Binder variants against a bacterial DUF2383 domain-containing protein

The binder covers a helical face of its target, a bacterial DUF2383 domain-containing protein. On this surface, acidic side chains and an arginine lie among alanines, leucines and aromatic rings. The binder is a 92-residue miniprotein that meets the face with its first and third helices.

Target sequence: MMQPIEEDLRADIEAIEEAYEFMLAYAAQGMSGDEAGGTGSQIREVLMRCQAAAGQLPMHLRALVDAKEVDAAGDYHAFIDIVERDAADTCVALRLILGQGAISSQLIDNLNAWSHLRSLLTDLFVMDEVLKGS

Starting binder sequence: QSRLEYAALEWAKHIEKKLKEIEELAKERGVSPEKLAEMDRITKEKLKQISELRRLAEENGGDAEKHKREILKTAMRIQELVNMLLEIVLSN

Here is the predicted structure of the unmutated complex.
């Protein structure tokens, strides 16, 4: 049971980190918009994967904490509640961005300035380190 | 990994350009000498973090996961410094 849970969590983390990587590059490119629809719209694909991963992340974290039978599990679940709020906020922003007809570099630069994605990344860095130690 | 390193270098150029734009905005807004001194301190820290980002992006070896996370964390720190500068200027 542990290995599939760990694989699901790793996939979530990778999707979220990849999205931030892509957003840094996209913000720098001076694009007025993405190529609408089709296979050419990498920013939309990356953000959709990030949105899906953020949506699944709290469930995967809770499953892993339960499976590891950690001491003081309540403290872990309390922190996961924080992760869930940050993930929900991130999903709200991504839904708004994905709803636009064009995703410009300026729009992504503004999203990078907005703290909730960075908060989610920080949460993940903390959880990953803590769970490796447990 | 080369994709993240490339992204980090391009983003560093973008941020340096943004810093210059923030400095121009501060001049337009007539930011006080006290706030200008605070901005100077933050800018010096930001330039150090940009130099660190470039170093990490050009560096080889080590644990690839740890290296990637160092790049991401440095970029996040730089963004926070940009936000601090903007708050100083826009609160003027």
């Amino acid at each position: 049971m542990m290995q599939p849970i760990e694989e699901d969590l790793r996939a979530d983390i990778e999707a979220i980190e990849e999205a931030y990587e892509f957003m840094l590059a996209y913000a720098a490119q001076g694009m007025s918009g993405d190529e609408a629809g089709g296979t050419g719209s990498q920013i939309r694909e990356v953000l959709m994967r990030c949105q899906a991963a953020a949506g699944q992340l709290p469930m995967h974290l809770r499953a892993l904490v339960d499976a590891k039978e950690v001491d003081a599990a309540g403290d872990y679940h309390a922190f996961i509640d924080i992760v869930e709020r940050d993930a929900a906020d991130t999903c709200v922003a991504l839904r708004l961005i994905l709803g636009q007809g064009a995703i410009s570099s300026q729009l992504i630069d503004n999203l990078n300035a907005w703290s909730h994605l960075r908060s989610l990344l920080t949460d993940l860095f903390v959880m990953d380190e803590v769970l490796k130690g447990s | 990994q080369s994709r993240l390193e490339y992204a980090a270098l391009e983003w560093a150029k973008h941020i340096e350009k943004k810093l210059k734009e923030i400095e121009e905005l501060a001049k337009e807004r007539g930011v006080s000498p006290e706030k200008l001194a605070e901005m100077d301190r933050i800018t010096k820290e930001k330039l150090k973090q940009i130099s660190e980002l470039r170093r990490l992006a050009e560096e080889n070896g080590g644990d690839a996961e740890k290296h990637k996370r160092e790049i991401l964390k440095t970029a996040m720190r730089i963004q926070e410094l940009v936000n601090m500068l903007l708050e100083i200027v826009l609160s003027n």

Every complex described here is a prediction, and each effect on binding is computed from these models rather than measured. Each variant is made from the working design, meaning the best one so far, and is compared with it.

1. K68→G, in helix 3, comes out far behind in the prediction. The binder's K68 forms a salt bridge with target E17, whereas glycine keeps no lasting contact with the target. The lost charge pair probably contributes, and glycine may also loosen the helix by making the backbone more flexible.

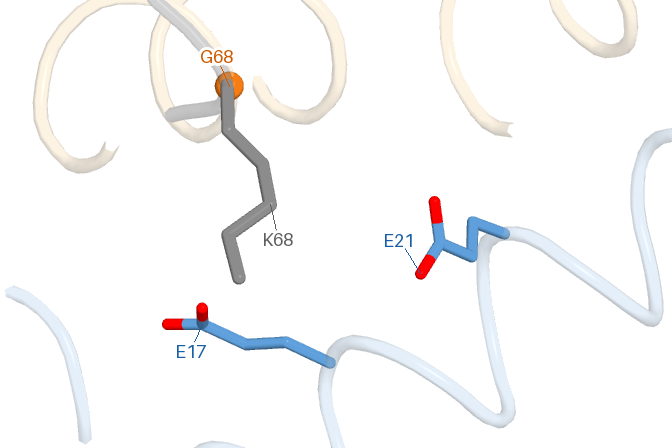
Binder replacement K68→G near target E17 and E21, with the old side chain in gray, the new residue in orange and target residues in blue. Dashes in these pictures mark polar contacts in a single prediction; the discussion ignores those that don't recur across predictions.

2. R3→K, near the start of helix 1, leaves predicted affinity about the same. The arginine only grazes target E21, and the lysine has no steady partner. Exchanging one positive side chain for another at the fringe of the interface appears harmless, but it offers no advantage and is not kept.

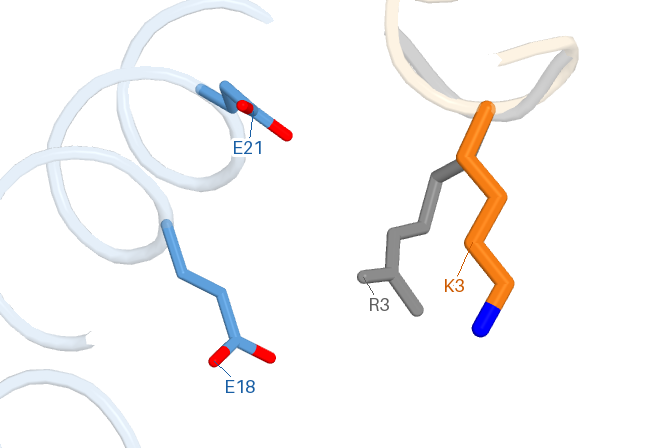
Binder replacement R3→K, shown with target E18 and E21.

3. M76→R, in helix 3, is predicted to be very harmful. The binder's methionine nestles among target Y20, R118, L121 and F125, and with arginine there the binder cannot be placed on the target with confidence. A likely reason is that this largely nonpolar pocket accommodates a charge poorly, especially a positive one beside target R118.

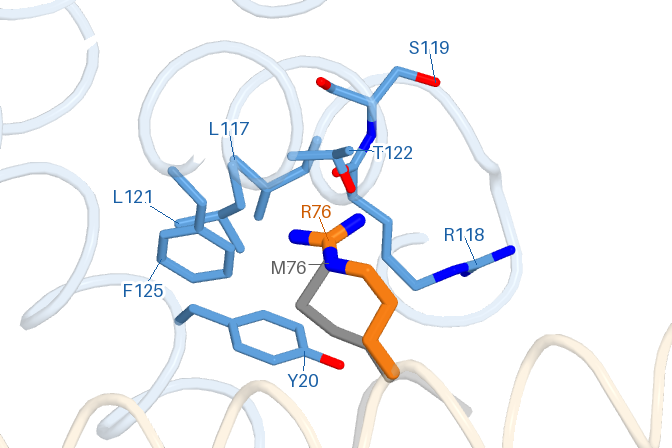
Binder replacement M76→R, laid onto the working design's pose, among target residues including Y20, R118, L121 and F125.

4. With L4→F in helix 1, predicted affinity decreases. Phenylalanine rests against target E21, as leucine does, but contacts change in helix 3: binder K68 loses its salt bridge to target E17, and binder R69 no longer packs against target D128. The bulkier ring may shift how the whole binder sits.

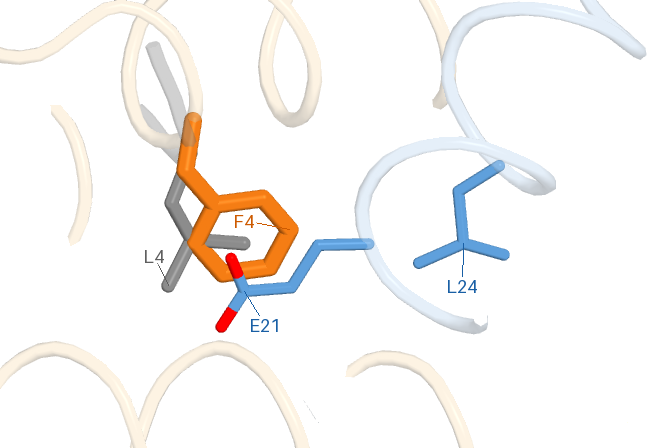
Binder replacement L4→F beside target E21 and L24.

5. M76→S lowers predicted affinity sharply. Methionine's fit against target Y20, R118, L121 and F125 gives way to a complex with no reliable arrangement. Serine is small and polar, so it would presumably leave the pocket empty. Together with the arginine variant, this suggests that the site needs both reach and nonpolar character.

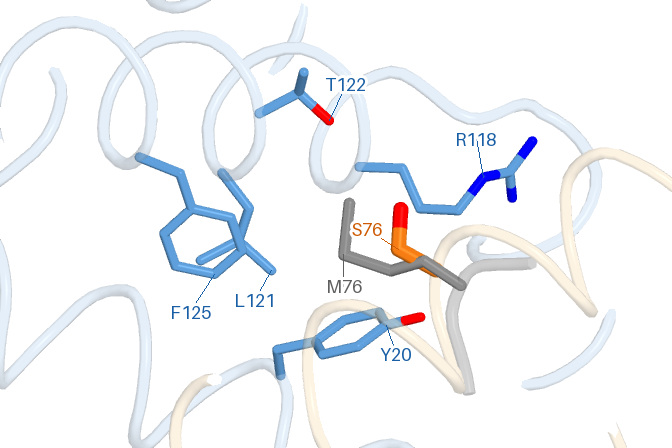
Binder replacement M76→S, with target Y20, R118, L121, T122 and F125.

6. Q79→D, further along helix 3, comes out behind in the prediction. Glutamine lies against target N112, A113 and R118. Aspartate gains a salt bridge to R118 but leaves N112 and A113, and binder N83 loses its hydrogen bond to the backbone of target A113. The new charge pair apparently does not repay the loss of glutamine's broader fit.

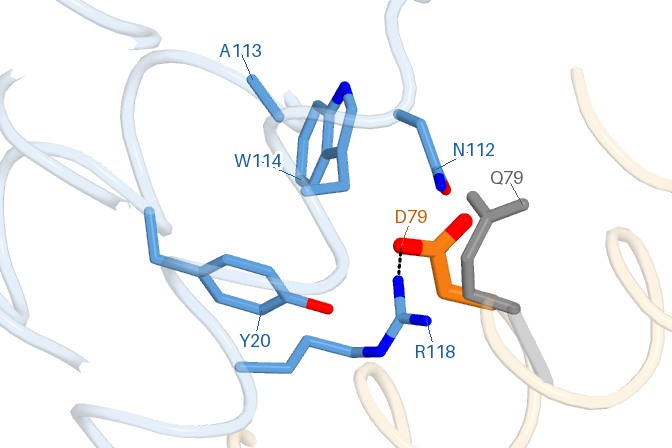
Binder replacement Q79→D near target residues including N112, A113 and R118.

7. H14→K, in helix 1, is predicted to be harmful. Histidine sits against target A28 and D109 and forms a hydrogen bond with D109. Lysine might be expected to pair with that acid, yet it lies along target A27 and A28 and bonds to the A27 backbone instead. The compact ring seems better shaped to engage A28 and D109 together.

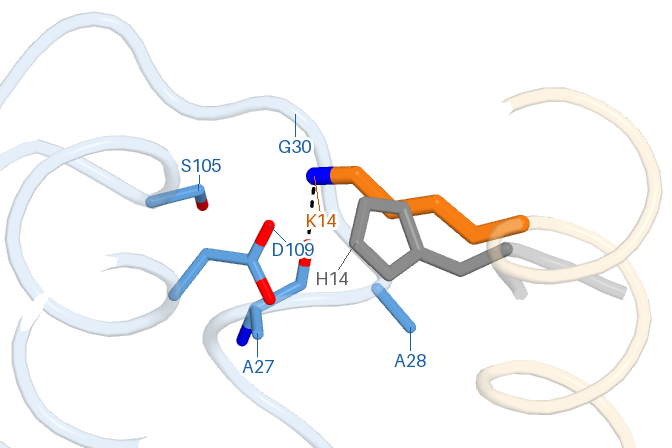
Binder replacement H14→K, with target A27, A28 and D109 among the residues drawn.

8. L72→K, in helix 3, brings a large decrease in predicted affinity. Leucine leans on target E17, while the lysine variant has no trustworthy bound position from which to read contacts. Although an acid is nearby, this position probably depends on nonpolar packing, which the carbon portion of a glutamate side chain can also provide.

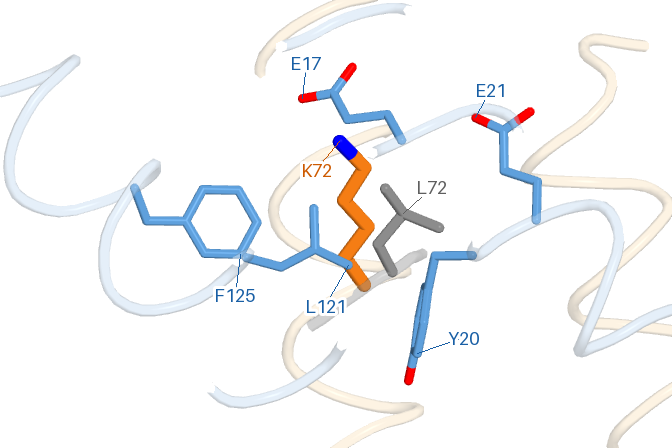
Binder replacement L72→K amid target E17, Y20, E21, L121 and F125.

9. K18→Y, in helix 1, falls far behind in the prediction. Lysine's salt bridge with target D109 is exchanged for a hydrogen bond from tyrosine to target N110. Elsewhere, binder A75 meets target L24 and binder M76 gains a backbone hydrogen bond to target Y20, while binder R69 stops packing against target D128. The added contacts do not compensate, which suggests that the charge pair with D109 is valuable.

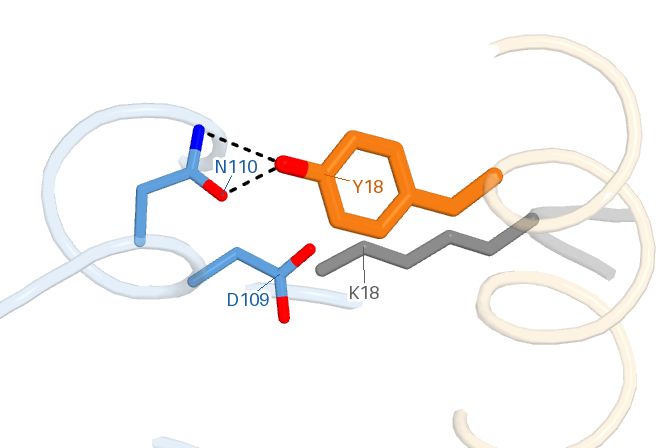
Binder replacement K18→Y next to target D109 and N110.

10. K68→D is predicted to do considerable harm. The lysine that pairs with target E17 becomes an acid, and the modelled binder no longer settles convincingly on the target. Repulsion from target E17, and perhaps E21, is a plausible cause. Like glycine, aspartate also favors a helix less than lysine does.

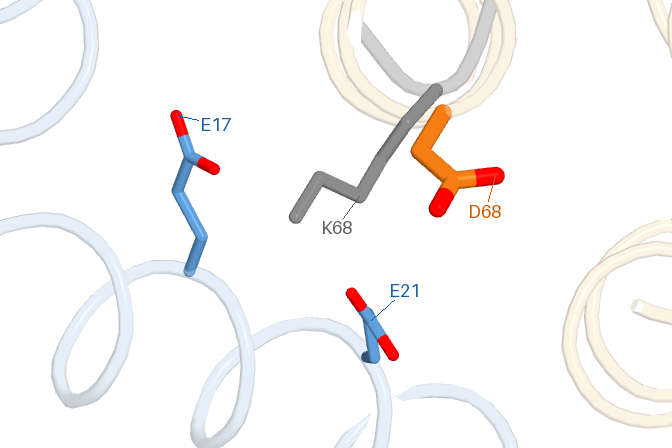
Binder replacement K68→D, superimposed on the working design's pose, with target E17 and E21.

11. R69→K, in helix 3, decreases predicted affinity despite preserving the charge. Arginine forms salt bridges with target E17 and D128 and lies against F125. Lysine retains the D128 bridge and the F125 contact but loses E17, and binder Q79 also slips off target A113. Arginine's broad charged end can probably span these acids in a way that lysine's amino group cannot.

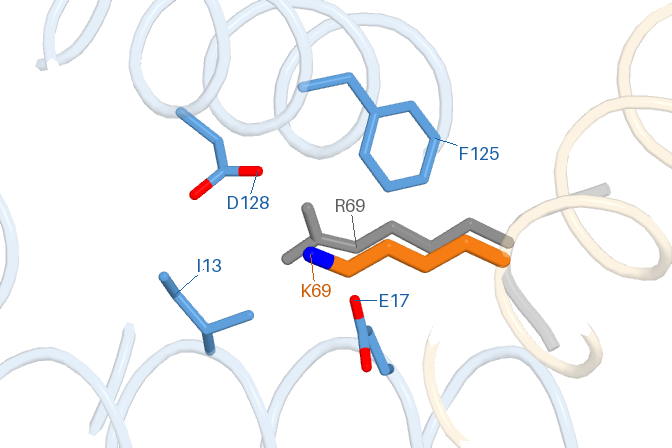
Binder replacement R69→K, shown with target I13, E17, F125 and D128.

12. L4→Y comes out behind the working design in the prediction. Tyrosine keeps leucine's contact with target E21, but binder A7, a helical turn away, parts from target A25. As with phenylalanine, an aromatic ring here may be too bulky to let the rest of the interface sit closely.

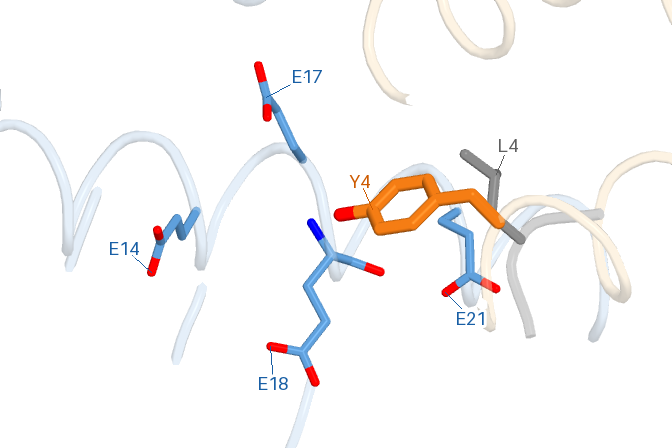
Binder replacement L4→Y near target E14, E17, E18 and E21.

13. L4→Q is predicted to be harmful. Glutamine also touches target E21, and binder L72 gains a contact with that residue, so the contacts offer no clear explanation. Ring bulk cannot account for this case. Leucine may simply combine moderate size and nonpolar character better than any of the alternatives tried.

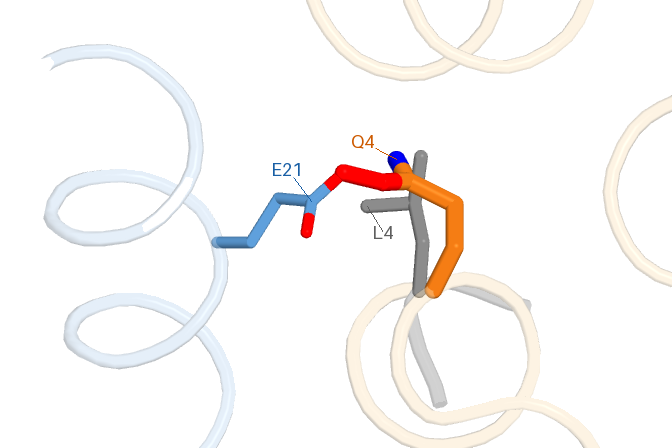
Binder replacement L4→Q beside target E21.

14. With Q79→T, predicted affinity decreases. Threonine stays against target R118 but gives up glutamine's contacts with target N112 and A113. Binder A75 gains a contact with target L24, while binder R69 loses its packing against target D128. Threonine and aspartate are both shorter than glutamine and miss the same partners, which points to reach as the need here.

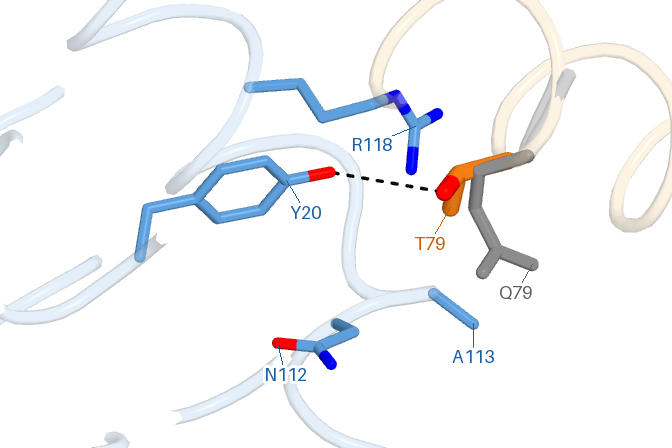
Binder replacement Q79→T, with target Y20, N112, A113 and R118.

15. L72→F comes out ahead in the prediction. Where leucine touches only target E17, phenylalanine also reaches target Y20, E21 and F125. The ring likely fills spare room beside the target's aromatic residues, extending the nonpolar patch around binder M76. This reading also fits the poor result with lysine. The variant becomes the working design.

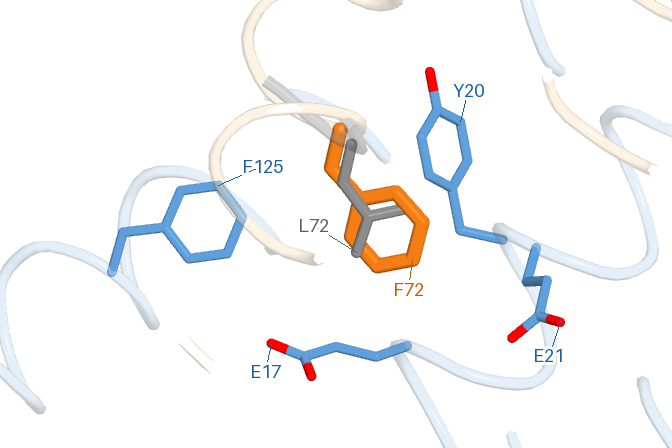
Binder replacement L72→F amid target E17, Y20, E21 and F125.

16. K46→T, in helix 2 of the design carrying F72, increases predicted affinity. Neither lysine nor threonine makes a sustained contact with the target, so the contacts do not explain the gain. An indirect effect on the binder's own fold or net charge is possible. The replacement is carried forward.

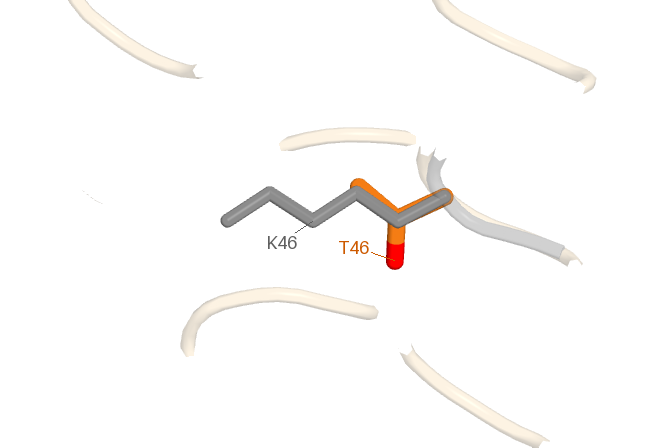
Binder replacement K46→T, with no target residue near enough to be drawn.

The best design overall carries K46→T/L72→F. It comes out far ahead of the starting design in the prediction, and its interface is modelled with confidence.

Final binder sequence: QSRLEYAALEWAKHIEKKLKEIEELAKERGVSPEKLAEMDRITKETLKQISELRRLAEENGGDAEKHKREIFKTAMRIQELVNMLLEIVLSN

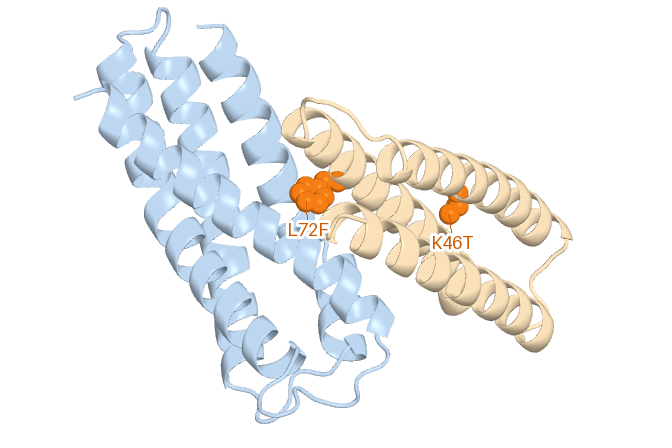
The whole final complex, with the target in pale blue, the binder in pale orange and the side chains from K46→T/L72→F as orange spheres.

Against this target, the predictions favor a nonpolar center on binder helix 3: an aromatic ring at position 72 against target Y20 and F125, and a long hydrophobic methionine at 76 that also reaches target R118 and L121. Around it they favor polar side chains of suitable length and shape. Binder R69 spans target E17 and D128, binder Q79 extends to target N112 and A113, and binder H14 and K18 engage target D109. Lysine is preferred to glycine or aspartate at binder position 68, although its salt bridge is absent from the final model. Leucine at binder position 4 and threonine at 46 are also favored, for less clear reasons.

On the binder, the predictions disfavor a positive charge at 72 or 76, a small polar residue at 76, shorter side chains at 79, and aromatic rings at 4 or 18. They also suggest that a charge opposite to a nearby target residue is not enough when it comes at the cost of a close fit.